# Recognition of a bacterial J domain-containing protein by a minibinder

A phenylalanine, set on a helix one turn from a lysine, was the landmark of the site on this target, a J domain-containing protein from Gammaproteobacteria.

Target sequence: MKISEISSLDDIQEYKKASNLRDDIQKLIFPLKTEASSDEELLSIVEFLKVKWLGFKEGPFVSRQAEFIYYLSQLEGKQRNRAIGITDEHYEDTTIARKWYKEVSQLVHPDKGGDATAFNVLRKLYEVMVDVKEDEDE

Starting minibinder, 72 residues: QSEAEKAIEELKKYKLHIDENGEGGIPYDPSLSPLENLKKYKENLESGKYPKPPEFAEFLIIVLEFLIKKLQ

Co-folded model of the target and the binder:
Amino acid sequence: MKISEISSLDDIQEYKKASNLRDDIQKLIFPLKTEASSDEELLSIVEFLKVKWLGFKEGPFVSRQAEFIYYLSQLEGKQRNRAIGITDEHYEDTTIARKWYKEVSQLVHPDKGGDATAFNVLRKLYEVMVDVKEDEDE
Amino acid sequence: QSEAEKAIEELKKYKLHIDENGEGGIPYDPSLSPLENLKKYKENLESGKYPKPPEFAEFLIIVLEFLIKKLQ
């Protein structure tokens, strides 16, 4: 069980069968420190971390490149958009959209060791943000 | 008020605070000063040697920078 999967006191008891939850939280949050000791206090911290950092997970990904390839190729909709850093401003300001597109392209473009499927999804999202020529006849 | 100061103040509600001695990081090298250990930990987060979710890693780096500046 990962810390990000904890949502109840029962989950804490299951976690404790294999690991020391408090110590694992301490390792995860350094340079932060907790005075929490009860299961209820530990649950509160876990829920805070999950809320504070949308999509919080202990890192299963070996790199930011692998992470973004996963998000673009395996997720869709609002969850995907949040995971790759899309906000309403991307649809309102082409400078913001262009900067974001350039940054994510460095992660997922096949020429950078990325993935063609992920890059195609990225490009389509960008085209919607900037209303690129697919809707314009010249 | 800095982004780190806002984050630190919010953390107090959850019995969370900065480890001002900087000794809780793992691994910890007792042959280095607390300040040197903090800098090393920050470098290892930045390089991905200590994997964290990206937004969480960015937050921890901000806190480390604040603590490093305070301890200098």

All structures were computer models, and every effect on binding was predicted from them rather than measured. The starting design had no well-defined placement on the target, whether near that phenylalanine, F48, or elsewhere. Each step made one substitution in the baseline, the best design up to that point.

## The binder's first and third helices and nearby loops

Step 1, L11->G in the binder's first helix, was predicted to be damaging. Neither version docked reliably enough for contacts to be assigned. Glycine removes a hydrophobic side chain and loosens a helical backbone, so the helix may have lost both packing and rigidity.

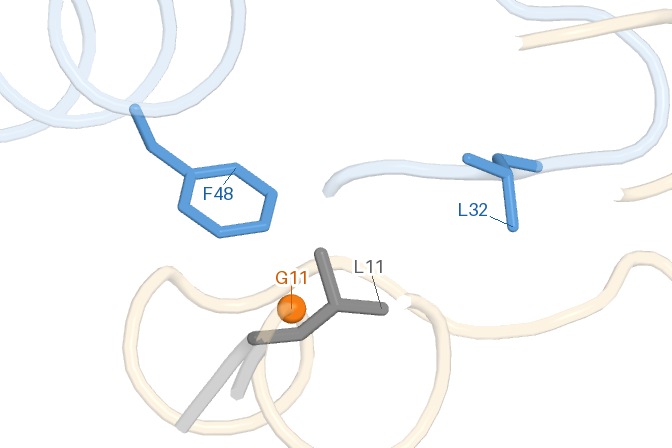
Binder L11->G near target L32 and F48, with the old side chain gray, the new one orange and target residues blue. The close-ups each come from a single predicted structure, whose polar contacts are dashed; the text follows the consensus of the predictions, so the two can differ.

Step 2, E10->M in the same helix, was predicted to be tolerated, but brought no gain and was not kept. A negative charge gave way to a flexible, nonpolar side chain, and the binder's position remained uncertain.

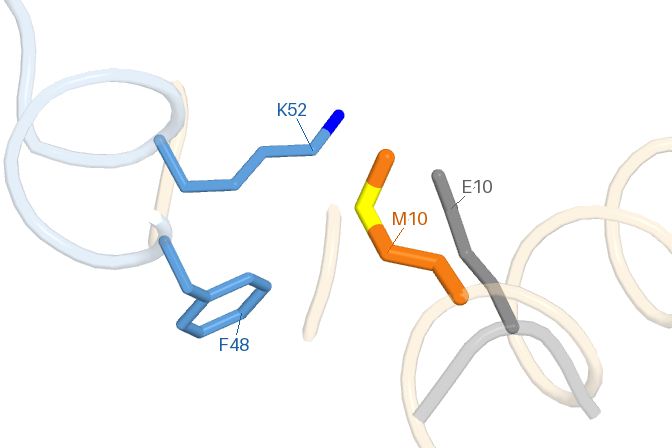
Binder E10->M with target F48 and K52.

In step 3, V63->R in the binder's third helix made the modelled interface deteriorate. No dependable contacts were available to explain this. A long, charged arginine may have fitted poorly where a compact, hydrophobic valine had been.

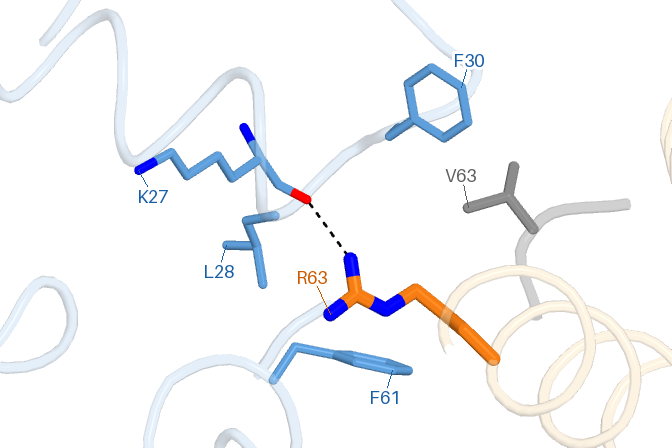
Binder V63->R with target K27, L28, F30 and F61, the old binder overlaid on the new pose.

Step 4 introduced K52->E in the binder loop preceding the third helix, and was predicted to be damaging. The substitution reversed the charge and replaced a hydrogen-bond donor with a shorter acceptor. Either difference could have mattered, but neither model identified a reliable target partner.

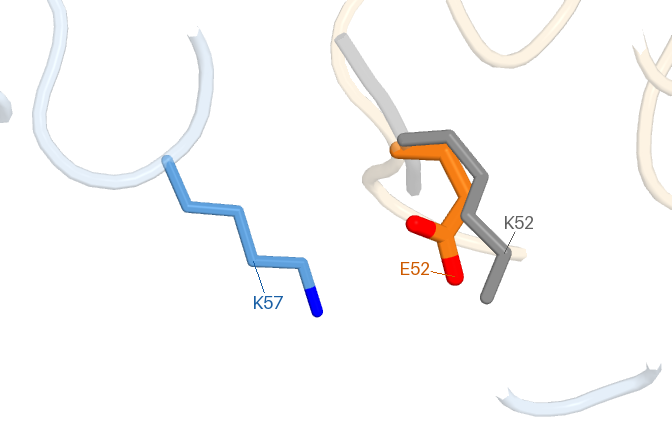
Binder K52->E near target K57, with the old binder superposed on the new pose.

With Y14->W in the binder's first helix, step 5, the modelled interface deteriorated. Tryptophan kept the aromatic character but enlarged the ring system and removed the hydroxyl. Aromaticity alone was apparently insufficient, although the docking was too uncertain to show why.

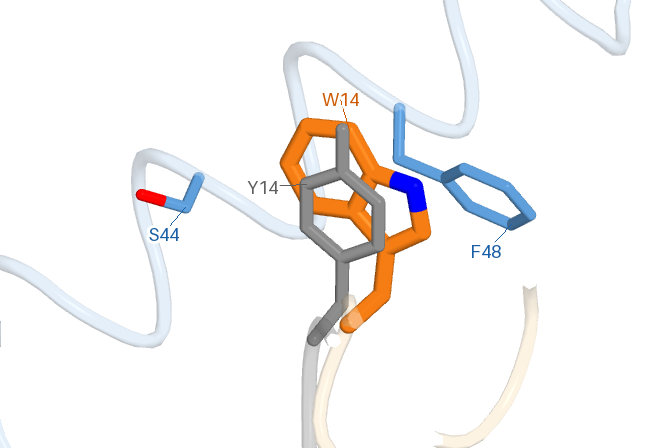
Binder Y14->W beside target S44 and F48.

Step 6, K15->I in the loop just after that helix, was predicted to be damaging. Contacts could not be established for either residue. Losing the positive charge, or placing a branched hydrophobic group in the loop, may have been responsible.

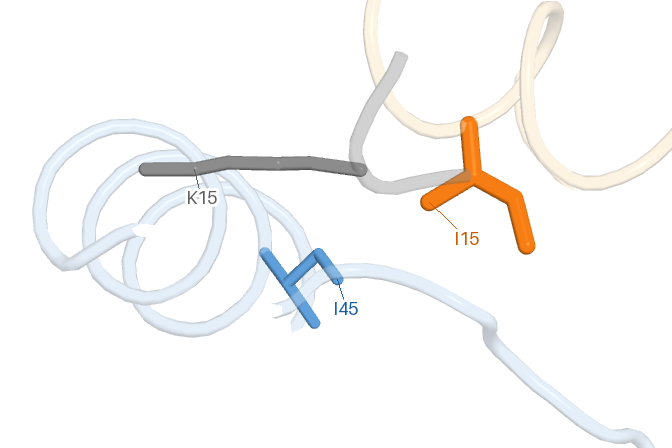
Binder K15->I near target I45, the old binder overlaid on the new pose.

The modelled interface deteriorated in step 7 with F59->I, in the binder's third helix. Both residues are hydrophobic, but isoleucine lacks the flat ring and branches close to the backbone. Shape therefore seemed to matter, an inference from chemistry since the binder still had no settled position.

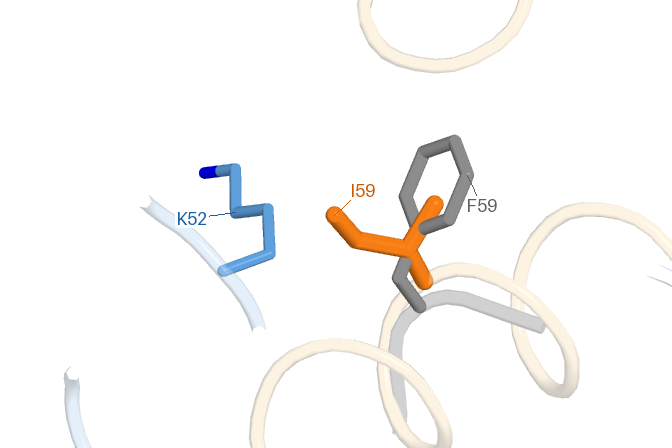
Binder F59->I beside target K52, with the old binder aligned to the new pose.

Step 8, F56->E one turn earlier in that helix, was predicted to be damaging. A carboxylate is much costlier to bury than a phenyl ring, which could have disfavored packing within the binder or against the target. The models could not distinguish these possibilities.

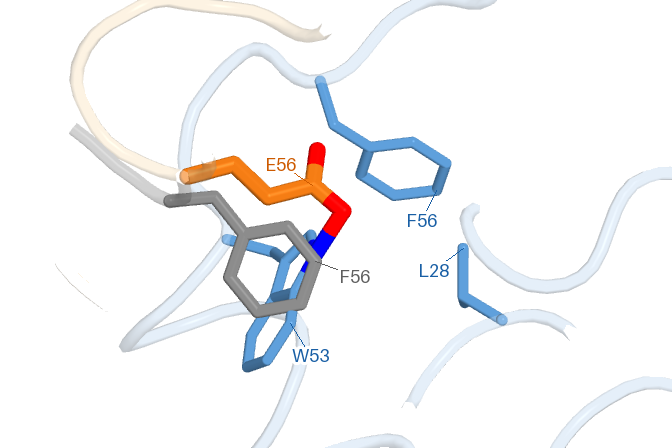
Binder F56->E with target L28, W53 and F56, the old binder superposed on the new pose.

Step 9 made E10->H in the binder's first helix, and the modelled interface deteriorated, with no trustworthy contacts to account for it. Loss of charge was an unlikely sole cause, because methionine had been tolerated. Histidine's rigid polar ring or weaker helical preference offered a more plausible reason.

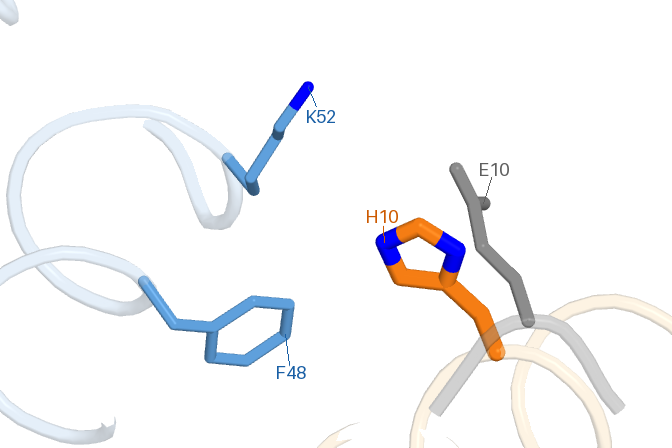
Binder E10->H near target F48 and K52, the old binder overlaid on the new pose.

In step 10, L60->Y in the binder's third helix was predicted to be damaging. Tyrosine needs more room than leucine and carries a hydroxyl that prefers water or a polar partner. It may have disturbed hydrophobic packing, though the arrangement of the complex stayed unresolved.

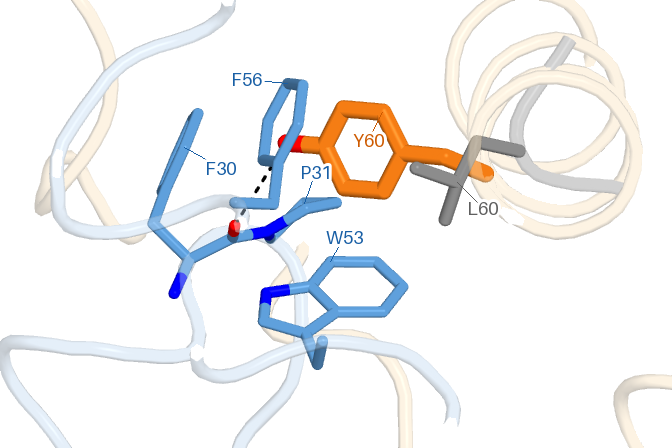
Binder L60->Y with target F30, P31, W53 and F56, the old binder aligned to the new pose.

Step 11, E55->A near the start of the same helix, left the modelled interface essentially unchanged and was not adopted. The docking was still undefined. The carboxylate appeared dispensable in this background, and alanine is well suited to a helix.

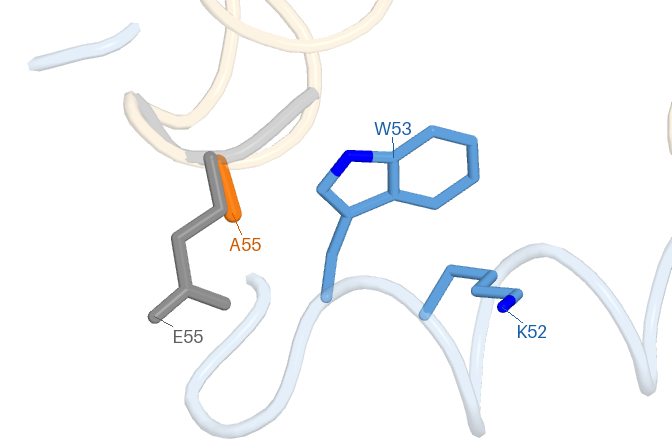
Binder E55->A near target K52 and W53, the old binder superposed on the new pose.

Step 12, E10->L in the binder's first helix, was predicted to be tolerated and did not replace the baseline. Again no contacts could be assigned. Glutamate, methionine and leucine all favor helices more than histidine does, so helical preference fitted the results at this position better than charge did.

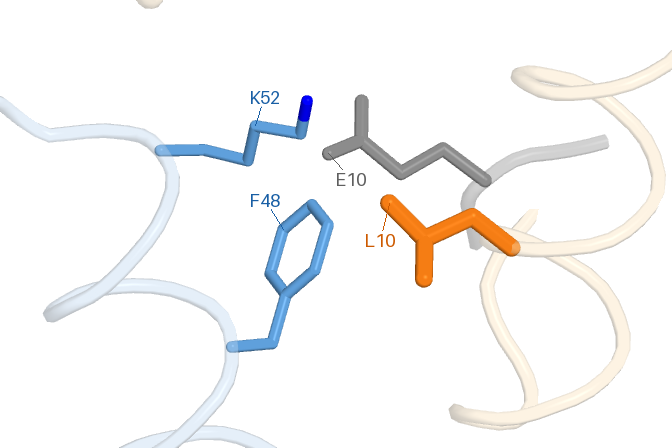
Binder E10->L beside target F48 and K52.

L11->Y, in the same helix, was predicted to be tolerated in step 13. Whereas the leucine had no assignable partners, the tyrosine rested against target L32 and F48, a hydrophobic pair suited to an aromatic ring. Taken with the glycine result, this suggested that the position needed a substantial side chain. The contacts brought no overall advantage, however, and the starting design remained the baseline.

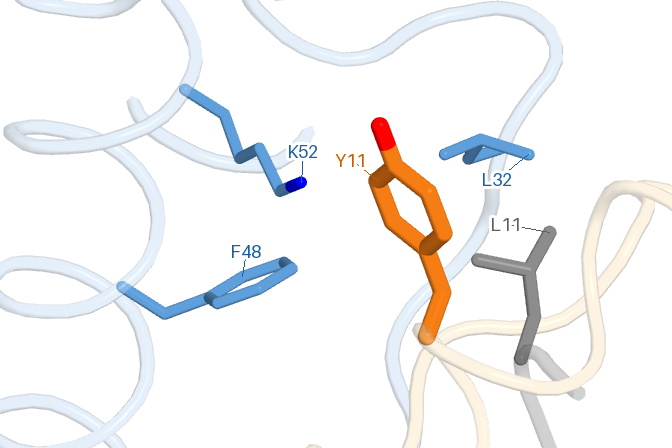
Binder L11->Y with target L32, F48 and K52, the old binder overlaid on the new pose.

## The binder's first strand and the following loop

Step 14, L16->A in the binder's first strand, was predicted to be damaging. Alanine removes most of leucine's nonpolar surface and is a poorer strand former. Either could have weakened this segment, but neither design docked clearly enough to tell.

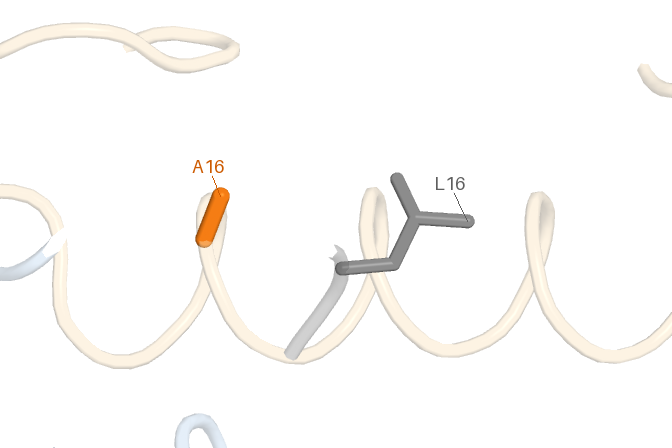
Binder L16->A, with the old binder aligned to the new pose and no target residue near enough to draw.

In step 15, G24->A in the loop after that strand improved the modelled interface greatly and gave a new baseline. With glycine the binder had lacked a defined placement, while the alanine lay against F30 and P31 in a target loop. Their nonpolar rings offered a suitable surface for a methyl group. Alanine also restricts the backbone, so a better-ordered binder loop may have contributed alongside the direct contact.

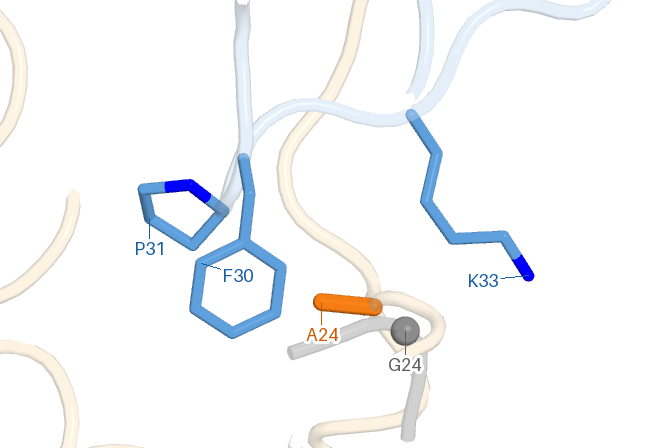
Binder G24->A with target F30, P31 and K33, the old binder superposed on the new pose.

## The binder's third helix near the C terminus

Step 16 added K70->E to the baseline carrying A24, was predicted to be strongly advantageous, and was kept. Neither lysine nor glutamate at this third-helix position touched the target consistently, but the binder shifted. Binder D19 gained a main-chain hydrogen bond with the backbone of target P31, and binder D19 and E23 both settled against target K33. In exchange, binder I18 left target P31, binder A24 left target F30, and a backbone hydrogen bond from binder E23 to target K33 disappeared.

Local contacts did not explain why the binder moved. The charge reversal may have altered its internal electrostatics or its long-range attraction to the target.

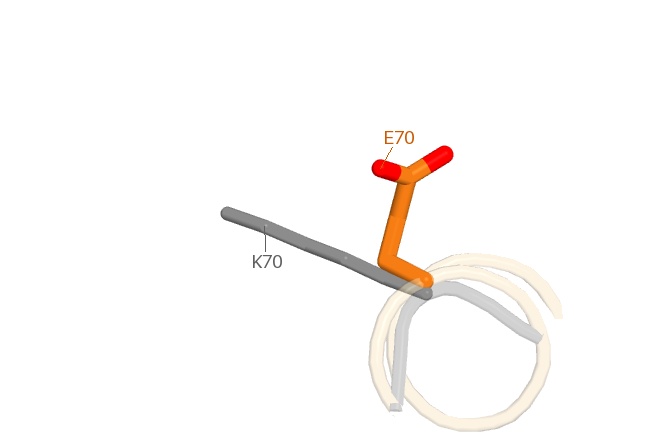
Binder K70->E, with the old binder overlaid on the new pose and no target residue close enough to appear.

## The assembled interface

The best design combined G24->A with K70->E, and its modelled interface was well defined and greatly improved over the start.

Final sequence: QSEAEKAIEELKKYKLHIDENGEAGIPYDPSLSPLENLKKYKENLESGKYPKPPEFAEFLIIVLEFLIKELQ

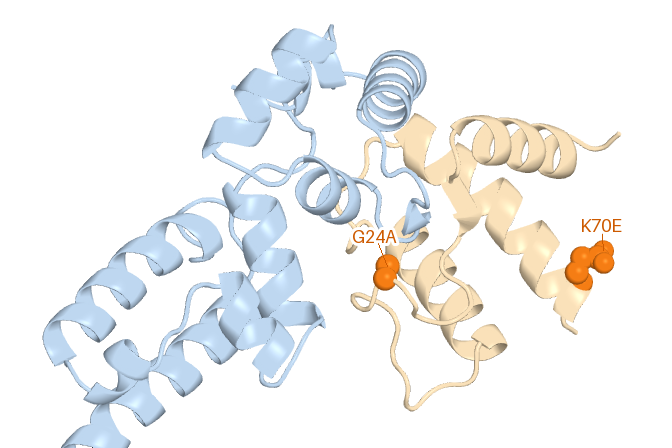
The whole final complex, with the target pale blue, the binder pale orange and the substituted side chains A24 and E70 as orange spheres.

The predictions favored hydrophobic cover for target F48, supplied by binder L11, Y14, L16 and F59. Binder L11, I18 and L60 met target L32, while binder F56 lay against target K52 and W53. At the rim, binder E10 touched target F48 and formed a salt bridge with target K52, and binder K15 paired with target E41. Methionine and leucine had been tolerated at binder position 10, and tyrosine at 11, but these were tested only in the starting background.

The models also favored an extended binder segment running along the target's strand, with backbone hydrogen bonds from binder K15, H17 and D19 to target E35, K33 and P31, respectively. Binder A24 ended up against target Q26 and K33. Target F30 was covered by binder P27, Y50 and K52, and that lysine also donated hydrogen bonds to the backbone of target L28 and F30.

In the binder, then, the predictions favored leucines at 11, 16 and 60, tyrosine at 14, phenylalanines at 56 and 59, lysines at 15 and 52, alanine over glycine at 24, and glutamate over lysine at 70. They disfavored truncating L11 or L16, enlarging Y14 or L60, removing the rings of F56 or F59, giving up the positive charge of K15 or K52, and placing histidine at 10 or arginine at 63.